Reshaping a minibinder against the putative phosphoesterase GTNG_0743

Our starting design was an 82-residue helical minibinder that lay with its first helix across strands and loops of GTNG_0743, a putative phosphoesterase from Geobacillus thermodenitrificans. Every structure and binding outcome here was computed, not measured.

The target: MKYGIVLFPSKCIQDFANSYRKRYDSHYALIPPHITLKYPFEANEGQLKEMTKELHRIAAETPPIPIKVTKFSSFYPTSNIIYLKVEQNDVLKHLHEQLHSGLFAGKPEFAFVPHITIGRDLPGAEYADVYSQVKLQHVHFEETIDRFHLLYQLENGSWTVYDTFVVGGKETV

The starting binder: GAYDDLDLDDVRDALALLIAQIMAEFGEGLSADPDEAAEEAAEAYLSKPNPNREWLKEVLKDPEKREIFMEAFREYMREMQR

Here is the predicted structure of the unmutated complex.
């Protein structure tokens, strides 16, 4: 079974992202607006049990997670993904590192660039039109997230929450 | 060219993504020296059809973009050693 680890931003950010995703994101119906912390991986029941214990430990050591969304960006020309850029910070970076070490060790398939996708699989002309419109918009959201989620993929391709991990509440200075 | 108006922060992030893609396929057996490894990985990636061949060629040809690529590759190698 496939699993993934994500952050869900507030309803305010999700609604903003969905106003674009409805038209421009081929995955709109499969998963809510999210920040991916660990891309899909396979696990059996025994592995999942041990991973869940470790995820609770990681969450207990993680302070509240700052989220700052500052602009529309794109991975063009590497890929035609348009996204809301989430500023990197030490909490996000450390959490990502823990989710790729120990039980979760493995070669990362993607660099960690925190983001919320709003467009993908766009034909080149449509990509150019959408990106040129959004890149001039001023975007600013700030919030603190107190949990991350382990998702699993259903047979129809949609993702649902398997478990939720509440962070321990120690603040970074 | 087609890449003239890119934001430098966006270029850095796009190149970080490209390097991860290159290393996922061609990361085995590279030199321990990051600069030599970067050249080896880039050559291997360019030797086969892929959607980013023209982008990587532009990166390696332009001195400013090349330095951004080399810095990003060194960072990737440092992260992999942790």
């Amino acid at each position: 079974m496939k699993y993934g680890i994500v952050l869900f931003p507030s309803k305010c950010i999700q609604d903003f992202a969905n106003s674009y995703r409805k038209r421009y994101d081929s995955h709109y119906a499969l998963i809510p607006p999210h920040i991916t912390l660990k891309y899909p991986f396979e696990a059996n029941e025994g592995q999942l049990k041990e991973m869940t214990k470790e995820l609770h430990r990681i969450a207990a050591e993680t302070p509240p997670i700052p989220i700052k969304v500052t602009k529309f960006s794109s991975f063009y020309p590497t890929s035609n993904i348009i996204y809301l850029k989430v500023e990197q910070n030490d909490v996000l970076k450390h959490l990502h590192e823990q989710l790729h070490s120990g039980l979760f060790a493995g070669k990362p398939e993607f660099a960690f660039v925190p983001h919320i996708t709003i467009g993908r699989d766009l034909p080149g002309a449509e990509y150019a039109d959408v990106y040129s419109q959004v890149k001039l918009q001023h975007v600013h959201f700030e919030e603190t997230i107190d949990r991350f989620h382990l998702l699993y993929q259903l047979e129809n391709g949609s993702w649902t929450v398997y478990d939720t991990f509440v962070v321990g509440g120690k603040e970074t200075v | 060219g087609a890449y003239d108006d890119l934001d430098l922060d966006d270029v850095r992030d796009a190149l970080a993504l490209l390097i991860a893609q290159i290393m996922a396929e061609f990361g085995e057996g590279l030199s321990a020296d990051p600069d030599e490894a970067a050249e080896e990985a880039a050559e291997a990636y360019l030797s086969k059809p892929n959607p980013n061949r023209e982008w990587l060629k532009e990166v390696l040809k332009d001195p400013e973009k090349r330095e951004i690529f080399m810095e990003a590759f060194r960072e990737y190698m440092r992260e992999m050693q942790r």

Along that helix, Asp10 and Asp13 paired with target Lys71 and Lys85, while Ala14 and Leu17 met target Phe75 and Thr78. Binder Tyr3, Leu6, Asn52 and Trp55 gathered around the target loop from Tyr76 to Thr78. This design was our first incumbent, the one to beat.

In round one, the Asp10→Thr/Ala16→Ile/Ala24→Trp variant was predicted to engage the target about as strongly as the incumbent, which stayed. Thr10 kept a hydrogen bond to target Ser73 but lost Lys71 and Tyr131. New packing, Ile16 on target Ala111 and Val113 and Trp24 on target Lys107 and Glu109, may have compensated.

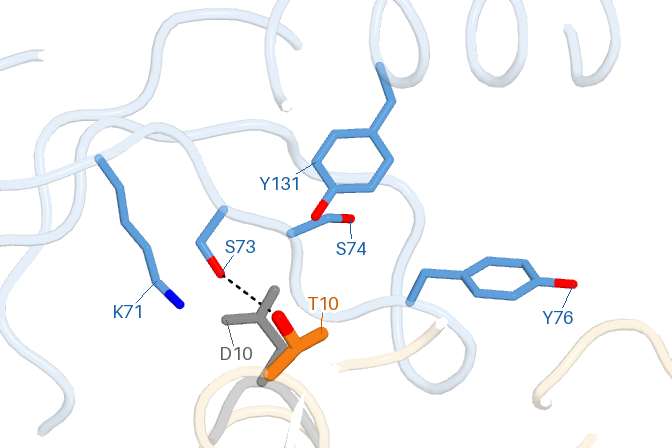
Asp10→Thr beside target Lys71, Ser73 and Tyr131, with the old side chain gray, the new orange and the target blue. These views use one predicted model apiece and draw its polar contacts as dashes; the discussion ignores those that don't recur across predictions.

Under Leu17→Asn/Glu75→Asp in round two, predicted affinity went down sharply, and the binder could not be placed reliably. Leu17 had covered target Phe75 and Thr78, whereas Glu75 only grazed target Lys93, so I suspect the polar asparagine, a poor partner for an aromatic ring.

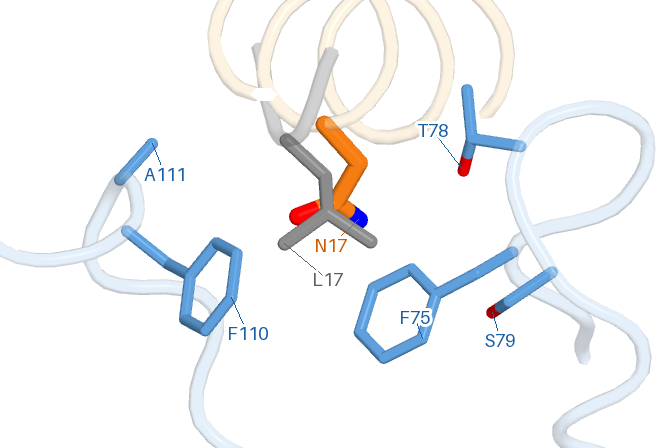
Leu17→Asn near target Phe75 and Thr78.

Round three, Ala2→Gln/Asp13→Gly/Glu64→Lys, left the modelled complex about as stable and was not kept. Binder positions 2 and 64 had no lasting contacts. Glycine gave up the salt bridge to target Lys85 and packing on Phe75 and Val113, perhaps offset by binder Glu79 reaching target Ala111 and Phe112.

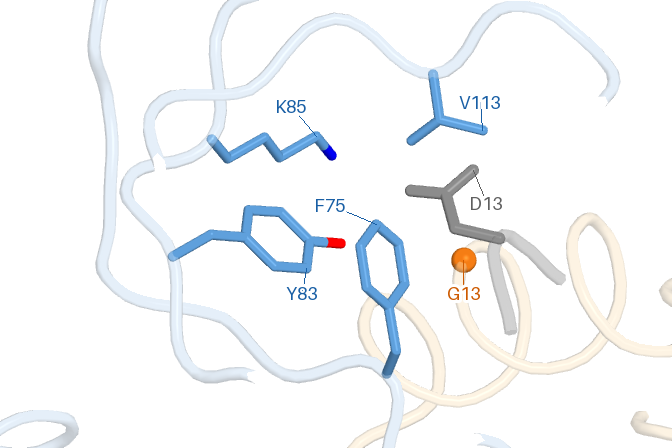
Asp13→Gly near target Phe75, Lys85 and Val113.

Relative to the incumbent, Met80→Leu in round four did not appreciably alter the predicted association, so methionine stayed. Leucine merely brushed target Pro108, where methionine had rested, though binder Glu28 and Glu75 gained salt bridges to target Lys107 and Lys93.

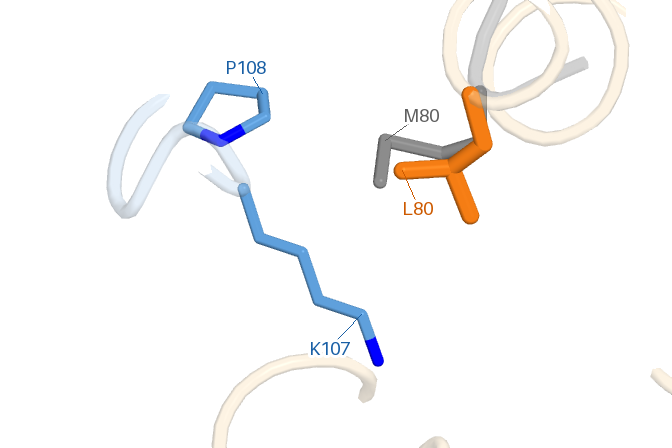
Met80→Leu near target Lys107 and Pro108.

So here was the deal with round five, Ala14→Val/Leu18→Val/Asn52→Lys: it bound worse in the model. Val18 stayed marginal and Lys52 added contact with target Pro77, but the binder shifted, and its residue 14 lost a backbone hydrogen bond to target Thr78. Branched valine may have been too bulky there.

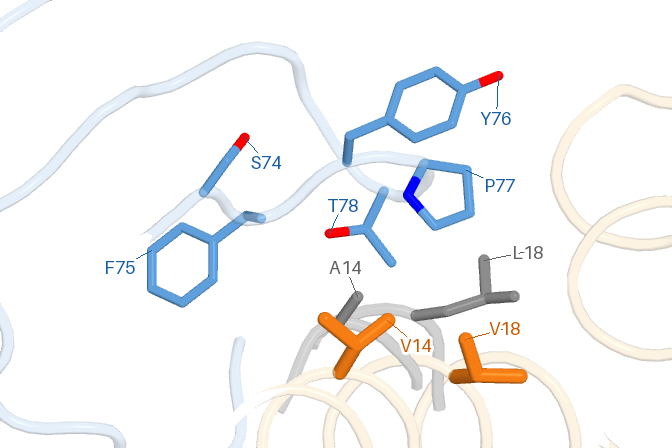
Ala14→Val/Leu18→Val near target Phe75 and Thr78.

In round six, Ala14→Arg/Leu18→Asn was expected to lower affinity greatly. No trustworthy arrangement emerged. Leu18 had hardly met the target, but Ala14 had sat against target Phe75, probably leaving no room for a long, charged arginine.

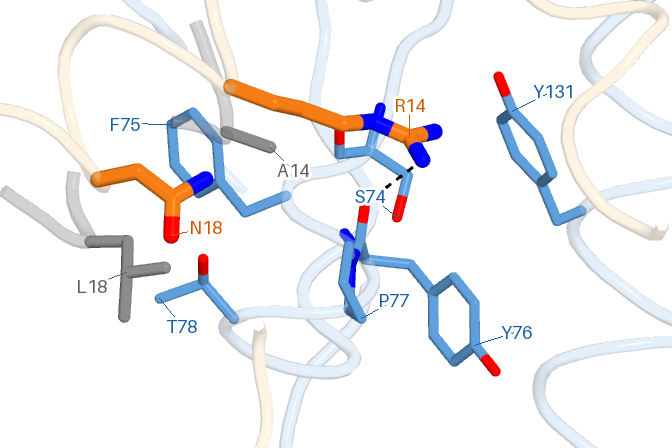
Ala14→Arg/Leu18→Asn near target Phe75, Tyr76 and Thr78.

Round seven's Asn52→Leu variant was predicted to engage the target slightly more strongly, and became the incumbent. Asparagine had touched target Thr78; leucine covered Pro77 too. A nonpolar side chain plausibly suited the proline ring, even though binder Trp55 lost its hydrogen bond to target Thr78.

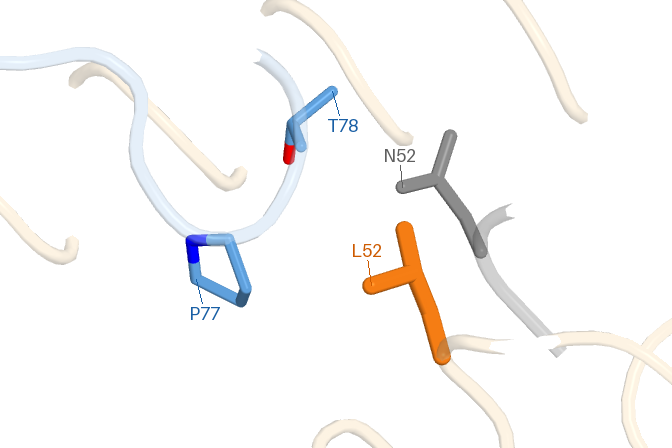
Asn52→Leu near target Pro77 and Thr78.

Under Leu17→Met/Gln21→Tyr in round eight, computed affinity went down. Leu17 had lain on target Phe75 and Thr78, with Gln21 at the fringe. Flexible methionine might have fitted less snugly, but there was no dependable structure to explain the loss.

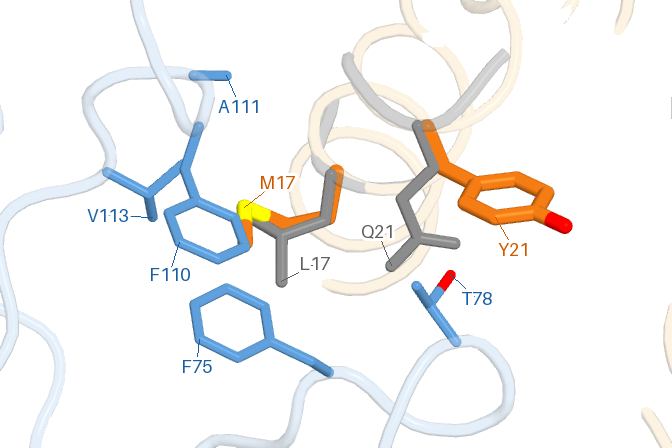
Leu17→Met/Gln21→Tyr near target Phe75, Thr78 and Phe110.

Round nine, Asp10→Gln/Leu17→Ile, stabilized the modelled complex, and both replacements joined Leu52 in the incumbent. Gln10 traded aspartate's salt bridge and hydrogen bonds for packing against target Ser74 and Tyr131, while Ile17 kept leucine's partners. The longer, neutral glutamine may have suited the tyrosine ring, though neither replacement was tested alone.

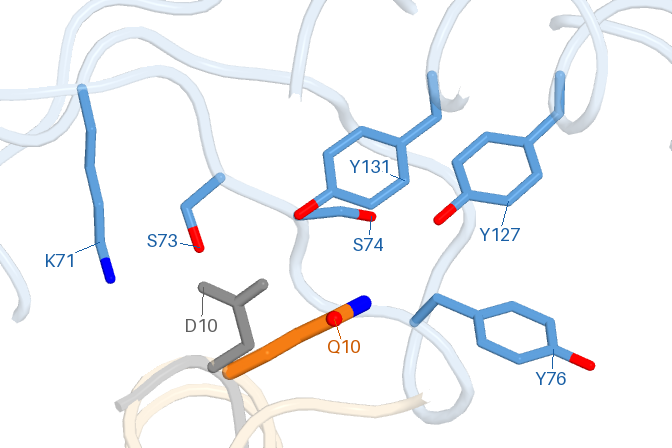
Asp10→Gln near target Lys71, Ser74 and Tyr131.

Relative to that incumbent, Asp13→Gly/Ala20→Pro in round ten weakened the predicted association. Pro20 reached target Glu109 as well as Phe110, but glycine surrendered the bonds to target Tyr83 and Lys85. Binder Ala14 also lost its hold on target Phe75 and Thr78, suggesting a less well seated helix.

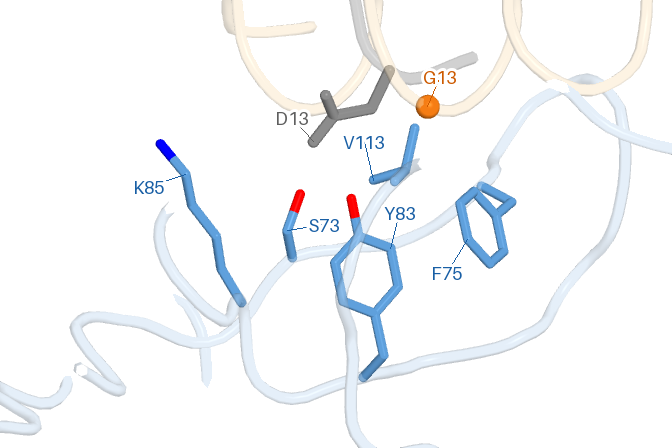
Asp13→Gly near target Phe75, Tyr83 and Lys85.

As for round eleven, Tyr3→Trp/Ile17→Leu/Gln21→Tyr, it was predicted to bind worse. Trp3 kept target Tyr76 and Pro77, and both Leu17 and Tyr21 gained target Phe110. Binder Asp9 left target Lys71, and binder Arg82 approached the like-charged target Lys93, but the contacts gave no clear explanation.

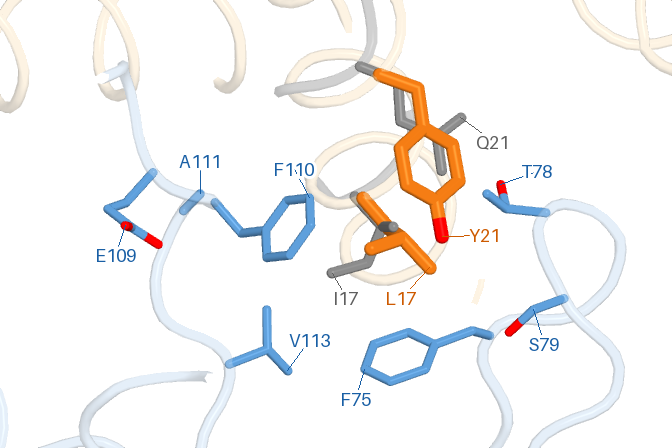
Ile17→Leu/Gln21→Tyr near target Phe75, Thr78 and Phe110.

In round twelve, Trp55→Phe was expected to lower affinity slightly. The smaller ring still met target Pro77, but binder Leu6 and Ala14 lost their packing on target Tyr76 and Phe75. Tryptophan's broader surface may have helped hold the binder around this loop.

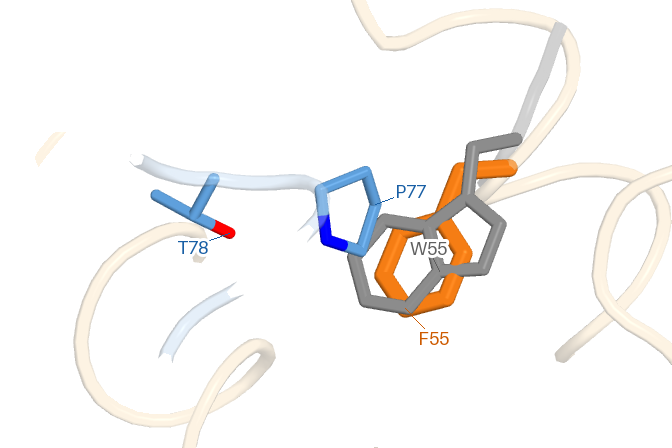
Trp55→Phe near target Pro77 and Thr78.

Round thirteen's Ala16→Trp/Ile17→Trp/Glu75→Val variant engaged the target far less strongly than the incumbent in the model. The tryptophans reached further, to target residues including Phe110, Phe112 and His115, while Val75 dropped a salt bridge to target Lys93. Two large rings may have crowded the helix: more contact need not mean a better fit.

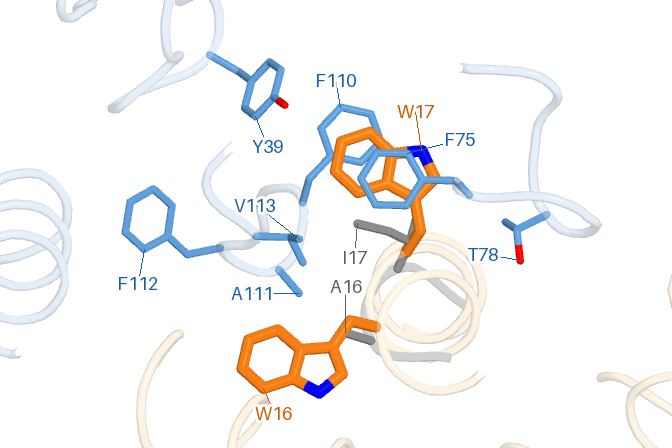
Ala16→Trp/Ile17→Trp near target Phe75, Phe110 and Phe112.

Under Ile17→Leu/Ala20→Pro/Glu79→Met in round fourteen, predicted affinity went up, and all three entered the incumbent. Leu17 and Pro20 kept their predecessors' partners. Glu79 had sat near the target's negatively charged Glu97, whereas neutral Met79 settled on target Ala111. Relieved repulsion was a tempting explanation, since the other two replacements had each appeared in losing variants, but Met79 was never isolated.

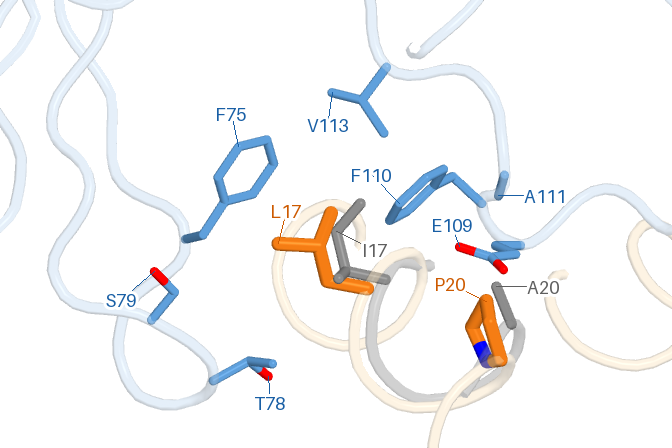
Ile17→Leu/Ala20→Pro near target Phe75, Thr78 and Phe110.

Round fifteen, Asp13→Gly/Ile68→Val, left predicted stability about unchanged, and the incumbent stood. Binder position 68 stayed out of contact. Glycine again lost the bonds to target Tyr83 and Lys85, and binder Asp9 took over that lysine. It had done so in round ten too, so this alone could not explain the tolerance.

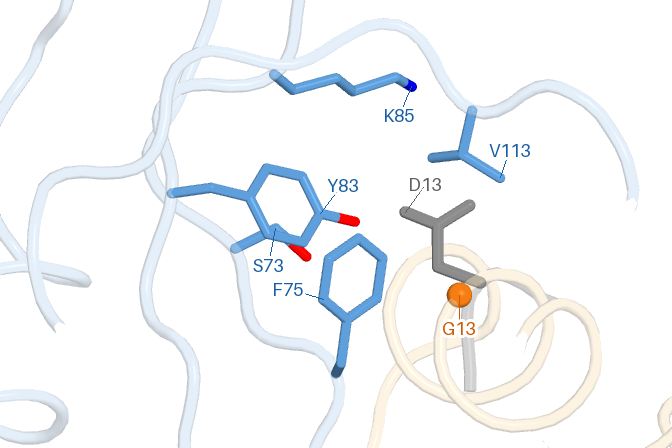
Asp13→Gly near target Tyr83, Lys85 and Val113.

Against the incumbent, Tyr3→Ile in round sixteen weakened the computed association. Tyrosine had lain on target Tyr76 and Pro77; isoleucine went to target Leu136 instead, and binder Leu6 and Gln10 lost target Tyr76 and Tyr131. A flat aromatic ring apparently helped anchor this end of the binder.

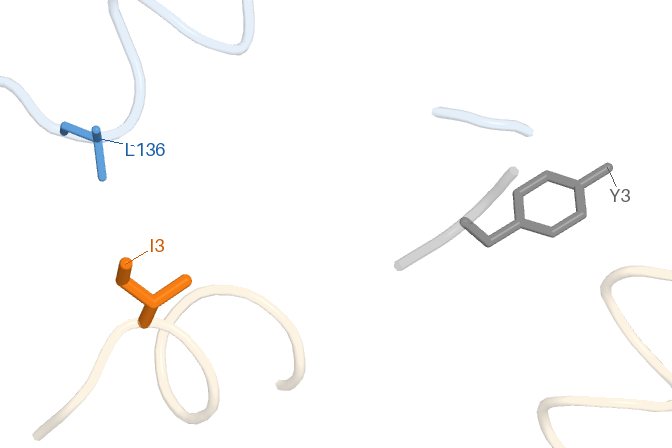
Tyr3→Ile near target Leu136, with the old binder laid onto the new pose.

Here was the story with round seventeen, Tyr3→Phe/Gln10→Asp/Trp55→Phe: it bound worse in the prediction. Both phenylalanines kept their predecessors' contacts, but the shorter Asp10 lost glutamine's hydrogen bond and packing with target Tyr131. That probably contributed, although Phe55 had already carried a small predicted cost alone.

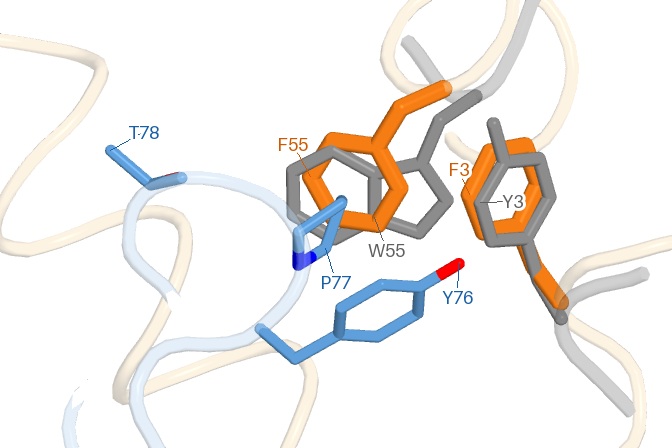
Tyr3→Phe/Trp55→Phe near target Tyr76 and Pro77.

In round eighteen, Gln10→Asp/Asp13→Ala was expected to lower affinity greatly. Asp10 hydrogen-bonded to target Ser73, Ser74 and Tyr131 but no longer packed against the tyrosine, and Ala13 could not pair with target Lys85. Binder Tyr3 and Leu6 also came off the target loop at Tyr76, losses the new polar contacts seemingly could not repay.

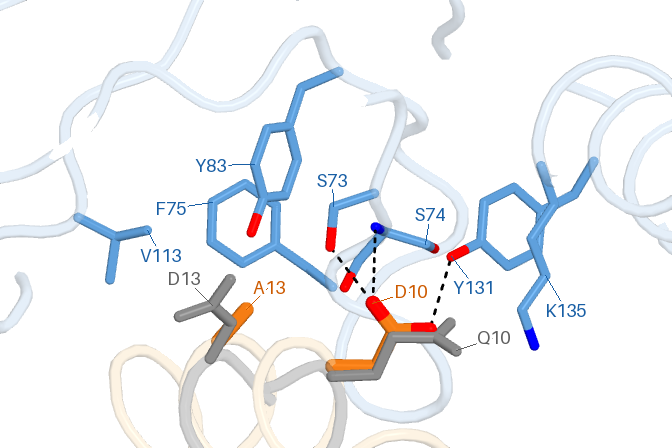
Gln10→Asp/Asp13→Ala near target Ser73, Phe75, Tyr83 and Tyr131.

The best design was therefore round fourteen's, carrying Asp10→Gln/Ala20→Pro/Asn52→Leu/Glu79→Met, with position 17 back at leucine. It was confidently modelled and predicted to bind far better than the start.

Its sequence: GAYDDLDLDQVRDALALLIPQIMAEFGEGLSADPDEAAEEAAEAYLSKPNPLREWLKEVLKDPEKREIFMEAFREYMRMMQR

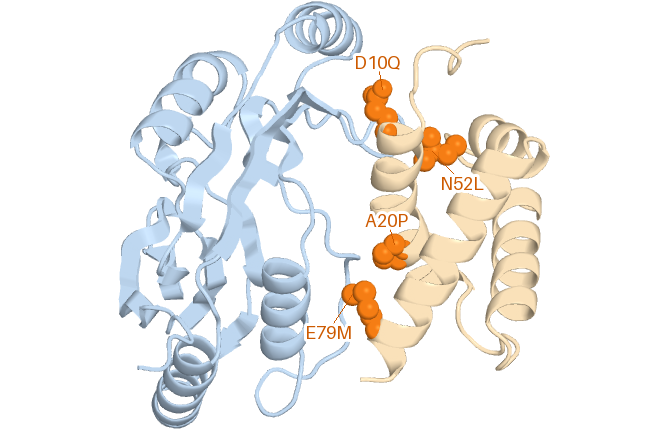
The final complex, target pale blue and binder pale orange, with side chains that differ from the start as orange spheres.

So what did this target want? The predictions favored a close, largely nonpolar grip on its loop from Phe75 to Thr78. On the binder, that meant an aromatic ring at 3 beside Leu6, a small alanine at 14, leucine or isoleucine at 17, leucine at 52 and tryptophan at 55. Around that grip they favored designs with Gln10 against target Tyr131, Pro20 on target Phe110 and an uncharged Met79 on target Ala111. Binder Asp13 paired with target Tyr83 and Lys85, though glycine was sometimes tolerated.

They argued against losing the ring at binder position 3 or shrinking the one at 55. Less certainly, because these came in combinations, they disfavored bulk at 14, asparagine, methionine or tryptophan at 17, and a return to aspartate at 10.